Student: The target is a bacterial VRR-NUC domain-containing protein, or possibly one domain of it, and the binder is a nanobody. Both chains are numbered sequentially.

Target: MRESTLQRRAIEYLRESGAYVFKVVGSAMQQRGTPDILCCYRGRMMGIEFKQPCKKPTKLQEVELQKIRDSGGIGVVIDDLM

Starting design: EVQLVESGGGLVQAGGSLRLSCVASGISIKGLVLAWYRQPPGNERDWVATIILGFASYADSVKGRFTVSRDNAKNTLYLQMNSLEPEDTATYYCWDSDHRIWGQGTLVTVSS

The predicted pose of the binder on its target:
Amino acid sequence: MRESTLQRRAIEYLRESGAYVFKVVGSAMQQRGTPDILCCYRGRMMGIEFKQPCKKPTKLQEVELQKIRDSGGIGVVIDDLM
Amino acid sequence: EVQLVESGGGLVQAGGSLRLSCVASGISIKGLVLAWYRQPPGNERDWVATIILGFASYADSVKGRFTVSRDNAKNTLYLQMNSLEPEDTATYYCWDSDHRIWGQGTLVTVSS
């Protein structure tokens, strides 16, 4: 499944499950490593990075996800729907 | 009272497999954000895997070897660990991010 299709289906599923989801659109002025989407699910902030199965998040992306976890949020990398 | 109880740890040779269980009581696990963490001897607690709705996410060091799953009917979170390496030696904890509760941990020792 292409990364863009995975992201679209994941956003639909999250919204159907009650999450408030917005897609982060990058710009030259934006902080690097920002997750692909941010959402609120069950009162928790969640940062989600999408990757094809054989690709890894960059070190900067991993650091940003860990900052979210350290702040009490949820940071995850998704490469498939179960 | 909400409790998480891990089990299934033990001694295993490198290349082996173990399945950890985390049984929840006092709550239904359906829809919760659940995770596995591990603490190697003398080190900090590291994230291993998270399960959210129909998604699973894994730390790079375990991806392709570990599989997280849940059984809502048994109110149990699982971690299937394959191709174990000595670096996987740690106390493994389940974590309920909704209630911010840790289990007591189960020790996994992987010998070479």
């Amino acid at each position: 499944m292409r990364e863009s299709t995975l992201q679209r289906r994941a956003i639909e599923y999250l919204r159907e499950s009650g999450a408030y989801v917005f897609k982060v659109v990058g710009s030259a002025m934006q902080q690097r490593g920002t997750p692909d989407i941010l959402c609120c699910y069950r009162g928790r902030m969640m940062g989600i990075e999408f990757k094809q199965p054989c690709k890894k998040p960059t070190k900067l992306q991993e650091v940003e996800l860990q900052k979210i976890r350290d702040s009490g949020g949820i940071g995850v990398v998704i490469d498939d729907l179960m | 009272e909400v409790q998480l109880v891990e089990s299934g740890g033990g001694l295993v040779q490198a290349g082996g497999s173990l399945r950890l269980s985390c049984v929840a009581s006092g709550i239904s696990i359906k829809g919760l954000v659940l995770a596995w963490y591990r603490q190697p001897p003398g080190n900090e607690r590291d994230w291993v895997a998270t399960i959210i709705l129909g998604f699973a996410s894994y730390a790079d060091s375990v991806k392709g070897r570990f599989t997280v799953s849940r059984d809502n009917a048994k109110n149990t979170l699982y971690l299937q660990m394959n191709s174990l390496e000595p670096e996987d030696t740690a106390t493994y904890y389940c974590w309920d991010s909704d209630h911010r509760i840790w289990g007591q941990g189960t020790l996994v020792t992987v010998s070479s």

How does the nanobody sit?

Tutor: All structures here are computed, and every statement about binding is a prediction drawn from a modeled interface, with nothing measured. The binder's CDR2 covers a largely hydrophobic patch. Its F55 nestles among target A10, Y13, L14, I78 and L81, its L53 meets Y13, S17 and Y41, and its S57 hydrogen-bonds to the backbone of target V77. CDR1 reaches target Y41 and I74, while CDR3 faces target R42 and R44. From the framework, binder W47 rests against target R69, and K63 pairs with target D79.

Student: What does L32T in CDR1 do?

Tutor: It is predicted to be neutral. Leucine and threonine both just graze target R42, so there seems little to gain or lose. The starting design remains the current lead.

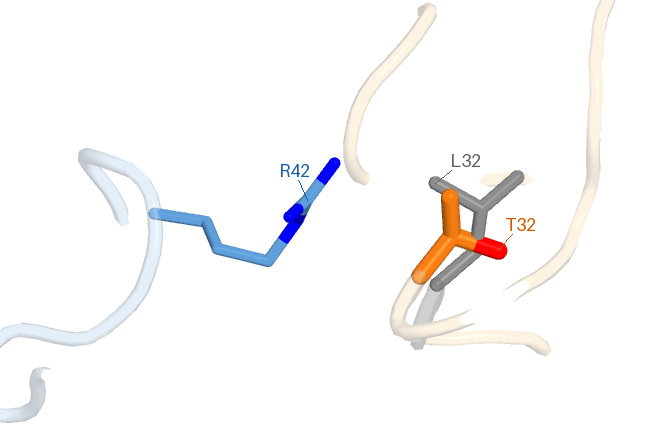
L32T beside target R42, with the old side chain gray, the new one orange and target residues blue. Each close-up shows one of several predicted models, with close polar atoms joined by dashes; the text goes by what most predictions agree on, which may be fewer bonds.

Student: And D98T in CDR3?

Tutor: Predicted binding stays about the same, and the replacement is dropped. Threonine still touches target R42 but cannot form aspartate's salt bridge, while binder S97 gains contact with target I74. That may compensate, or the bridge may contribute little.

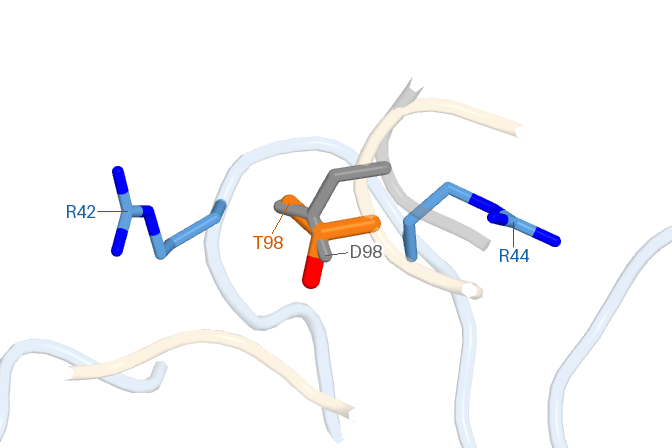
D98T with target R42 and R44.

Student: What about I51T in CDR2?

Tutor: This too is predicted to be neutral, so I51 stays. The smaller, polar threonine loses contact with target M82, and binder G54 loses its backbone hydrogen bond to target Y13. Neither appears essential here.

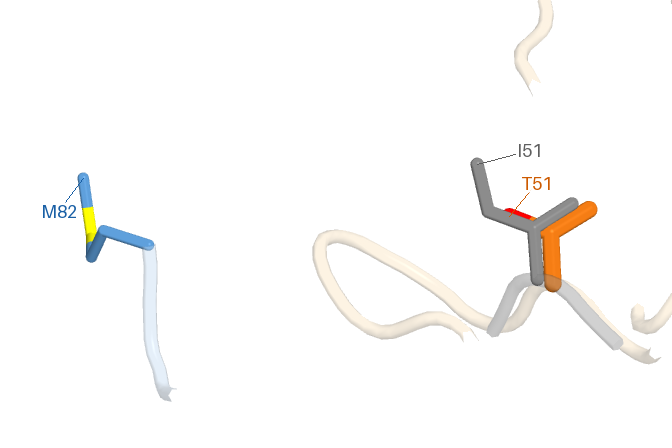
I51T near target M82.

Student: How does G31V/F55K fare?

Tutor: The pair is predicted to diminish binding severely and is discarded. Binder G31 has a backbone hydrogen bond to target Y41 and F55 fills the hydrophobic patch, but the variant has no reliable placement. Putting a charge among those nonpolar residues is a plausible cause, though the replacements cannot be separated.

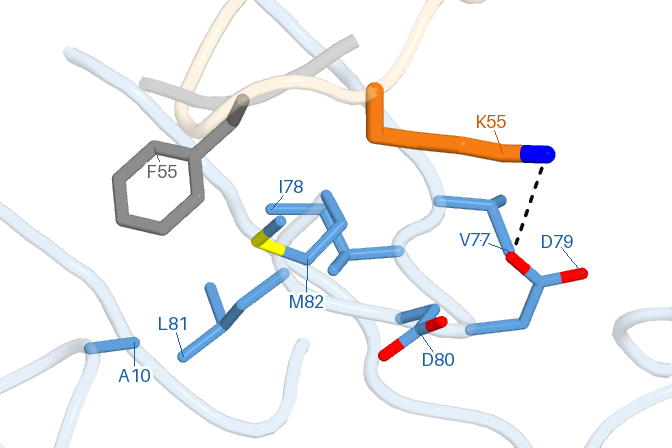
F55K with target A10 and V77 through M82.

Student: And G31L alone?

Tutor: The prediction is neutral, leaving the current lead unchanged. Leucine keeps the backbone bond to target Y41 and adds contact with R42, while binder R100 no longer sits close to the like-charged target R44. Position 31 apparently has room for a side chain without profiting from this one.

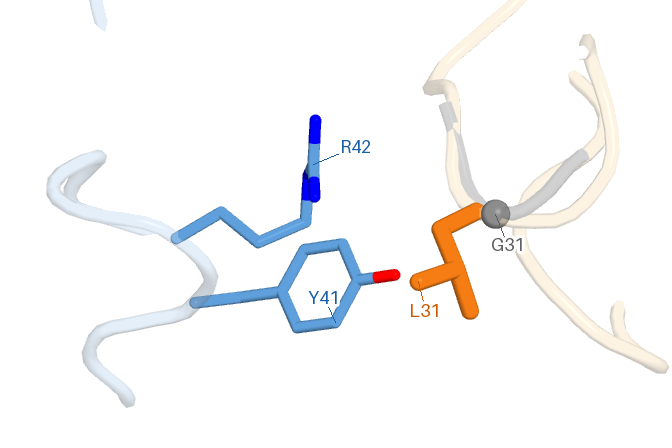
G31L with target Y41 and R42.

Student: What happens with S57K?

Tutor: It is predicted to be strongly deleterious, so serine stays. S57 lies against target V76 and hydrogen-bonds to the backbone of V77, whereas the lysine variant cannot be positioned with confidence. A long, charged side chain probably fits poorly so close to this strand.

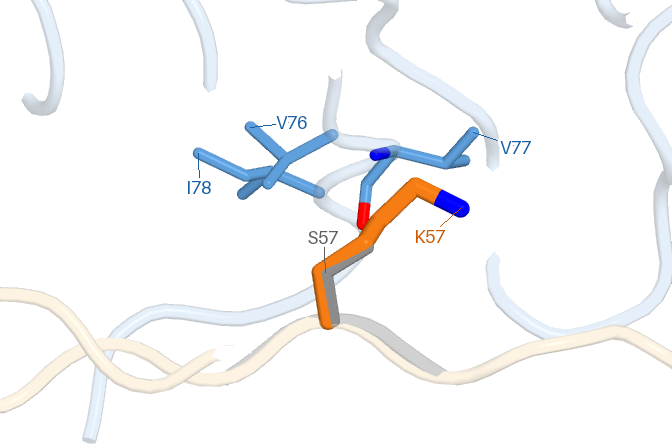
S57K laid onto the earlier design's pose, with target V76, V77 and I78.

Student: What about V33T/I52V?

Tutor: Together they are predicted to boost binding, and this design becomes the current lead. In CDR1, T33 keeps valine's contact with target I74 but leaves Y41. In CDR2, the shorter V52 still meets target Y41 and M46. Binder T50, D60 and K63 lose their respective contacts with target V76, K56 and D79. These losses don't explain the gain, and neither replacement can take sole credit.

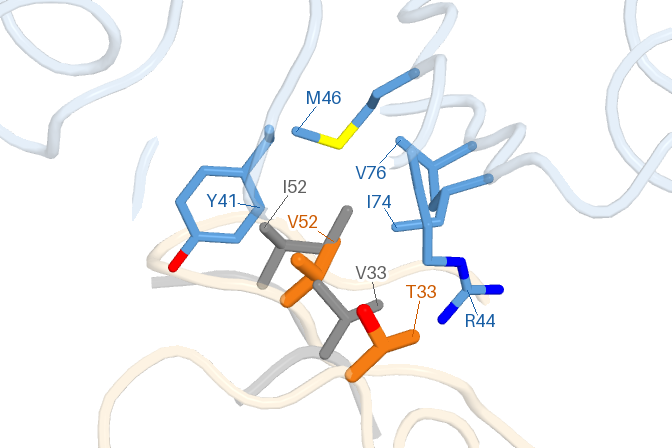
V33T/I52V with target Y41, R44, M46, I74 and V76.

Student: How about F55Y/S57Y?

Tutor: That design is predicted to diminish binding and is set aside. Y55 keeps target Y13 and I78 and reaches V76, but loses A10, L14, I48 and L81. Y57 shifts from target V76 to R69 and I74, and binder I51 and G54 lose their hold on target M82. The added hydroxyl at 55, the bulk at 57, or both may unseat CDR2.

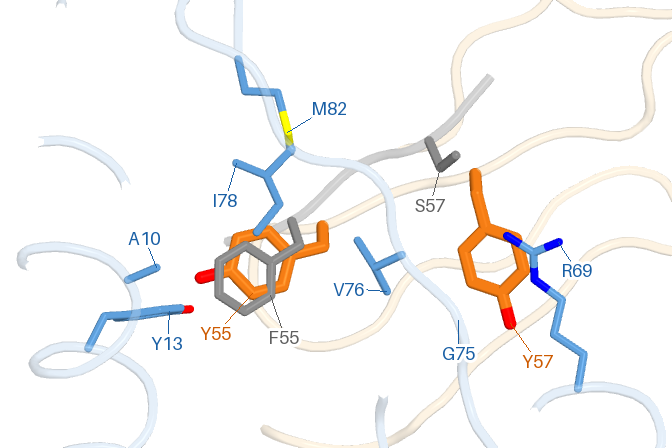
F55Y/S57Y with target A10, Y13, R69, G75, V76, I78 and M82.

Student: And A56L, between those positions?

Tutor: This replacement is predicted to be beneficial and joins V33T/I52V in the current lead. Alanine only brushes target V77, I78 and M82, while leucine settles against M82. The binder's T50 and D60 contacts and its K63 salt bridge return, although G31 loses its bond to target Y41 and I51 leaves M82. The larger nonpolar side chain may help seat the loop.

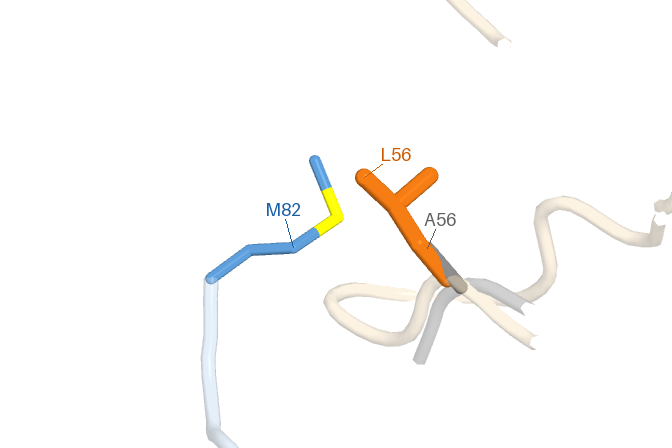
A56L beside target M82.

Student: What does G54E/L56A do?

Tutor: It is predicted to be deleterious, so the current lead holds. E54 retains glycine's backbone bonds to target Y13 and M82 and adds side-chain contact with both. A56 gives up leucine's closer fit to M82, and the T50, D60 and K63 contacts vanish again, though binder G31 bonds to target Y41 and D98 pairs with target R44. Undoing A56L could account for the decline, so glutamate's own effect is uncertain.

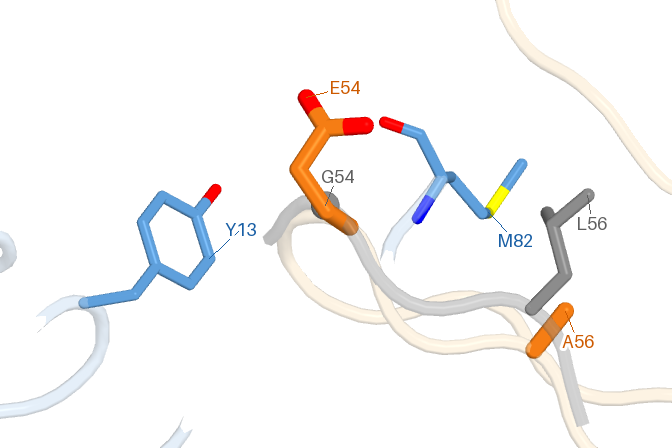
G54E/L56A with target Y13 and M82.

Student: What about F55G?

Tutor: It is predicted to diminish binding sharply and is not kept. The ring that touches target A10, Y13, L14, I78 and L81 is gone, and no dependable binding arrangement emerges. This single replacement suggests that F55 anchors the interface, though glycine may also loosen the loop.

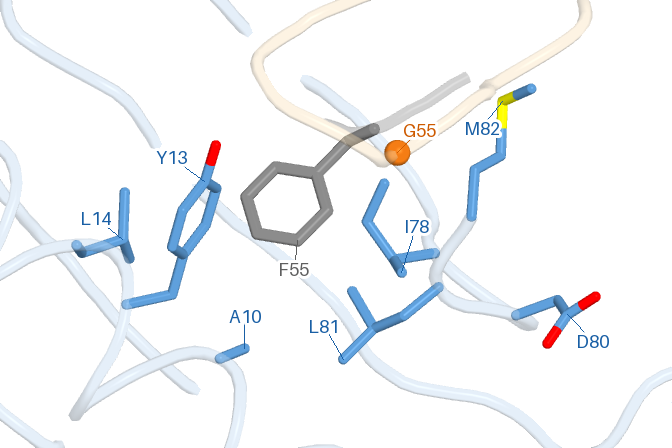
F55G with target A10, Y13, L14, I78, D80, L81 and M82.

Student: How does G54K/S97N fare?

Tutor: The pair is predicted to boost binding greatly, and both replacements enter the current lead. K54 keeps the backbone bond to target Y13 and loses the one to M82, while lying against Y13 and L81, probably through its hydrocarbon stem. N97 hydrogen-bonds to target R44 as serine does. Binder D98 gains a backbone bond to R44 and R100 leans against it, though binder D60 nears the like-charged target E62. Better packing in CDR2 or a closer CDR3 fit could be responsible.

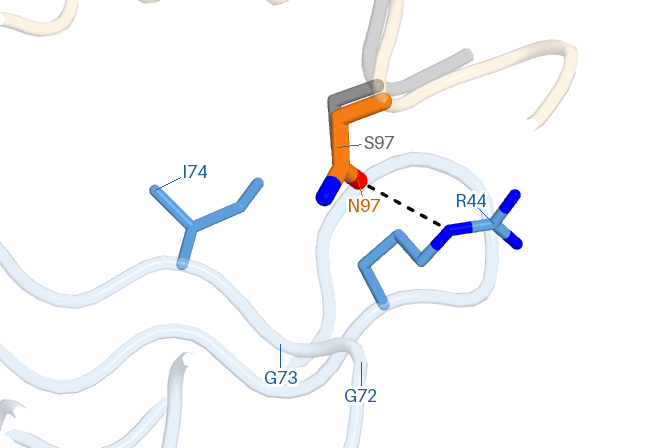
S97N with target R44, G72, G73 and I74.

Student: And L56T/N97V?

Tutor: This combination is predicted to be neutral and is not carried forward. In the current lead, L56 merely skims target V77, as does threonine. V97 keeps the backbone bond to target R44 and trades the side-chain bond for contact with I74, while binder R100 loses its grip on target G72. Nonpolar contact may offset the lost polar ones.

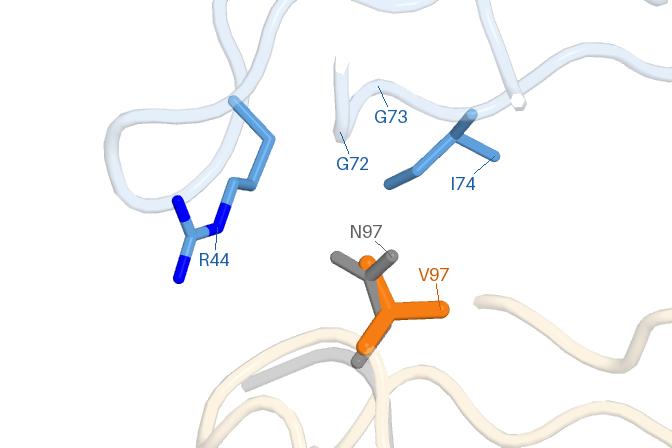
N97V with target R44, G72, G73 and I74.

Student: What does F55G do in this newer background?

Tutor: Again it is predicted to be strongly deleterious, and F55 stays. Glycine leaves the hydrophobic patch with only a faint touch on target I78. Binder N97 loses its side-chain bond to target R44, and easing the repulsion between binder D60 and target E62 does not make up the loss. The gains elsewhere apparently cannot substitute for the ring.

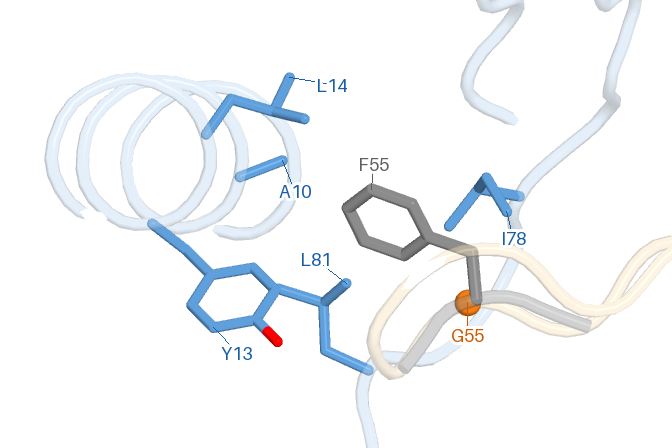
F55G with target A10, Y13, L14, I78 and L81.

Student: What about H99Q in CDR3?

Tutor: The replacement is predicted to be neutral, so histidine remains. It hardly reaches target R44, and glutamine makes no lasting contact, which suggests a peripheral position.

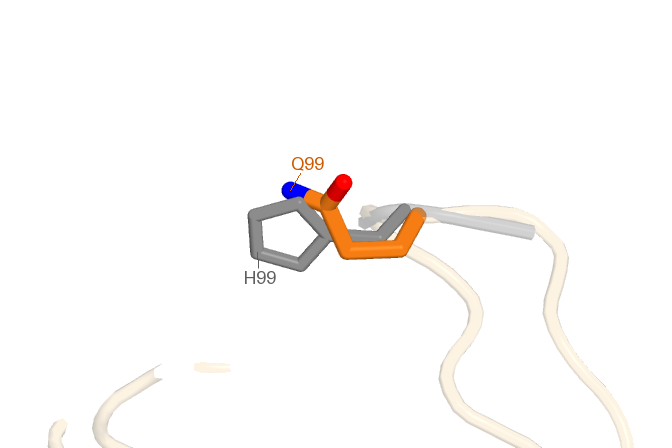
H99Q, with no target residue close enough to be drawn.

Student: And L53F/L56T?

Tutor: A large drop in binding is predicted, and the pair is discarded. F53 keeps target Y13, S17 and Y41 and adds L14, while T56 skims V77 like leucine. Binder G31 regains its bond to target Y41, but V52 loses target I74 and K54 loses its bond to Y13. Since L56T is tolerated alongside N97V, crowding by the new ring is the likelier cause, though L53F is never tried alone.

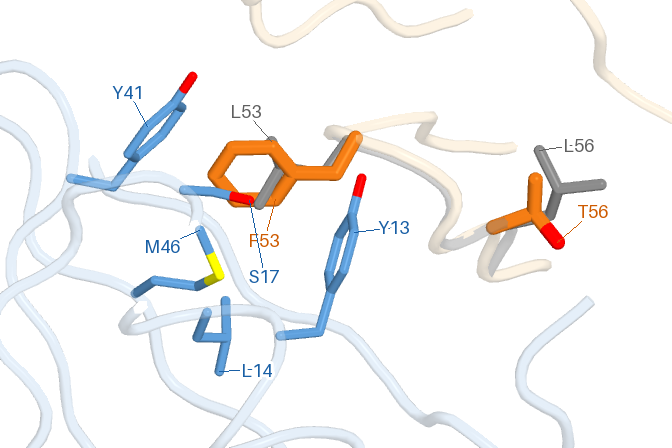
L53F/L56T with target Y13, L14, S17, Y41 and M46.

Student: Which design is best overall?

Tutor: The one carrying V33T/I52V/G54K/A56L/S97N. It is predicted to bind far better than the start, with a confidently modeled interface.

Final design: EVQLVESGGGLVQAGGSLRLSCVASGISIKGLTLAWYRQPPGNERDWVATIVLKFLSYADSVKGRFTVSRDNAKNTLYLQMNSLEPEDTATYYCWDNDHRIWGQGTLVTVSS

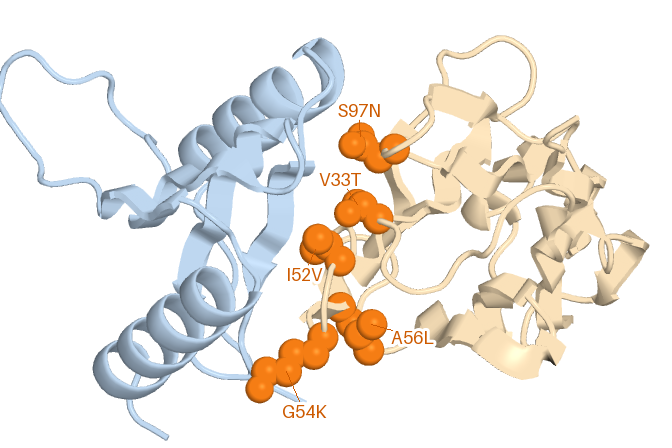
The final complex, with the target pale blue, the binder pale orange and side chains that differ from the start as orange spheres.

Student: So what does this target want from a binder?

Tutor: Above all, the predictions favor phenylalanine at binder position 55, filling the patch formed by target A10, Y13, L14, I78 and L81. Around it they favor leucine at 53 and a small hydrogen-bonding serine at 57. Leucine at 56 helps when introduced, though threonine is later tolerated alongside V97. T33 with V52 suits the surface around target Y41, M46 and I74. K54 with N97 is also favored as a pair, with lysine against target Y13 and L81 and asparagine bonded to target R44. Binder positions 31, 32, 51, 98 and 99 each tolerate a replacement without predicted benefit. The predictions argue against removing the ring at 55 or putting lysine at 57 and, less certainly because the changes come in pairs, against charge or a hydroxyl at 55 and aromatic bulk at 53 or 57.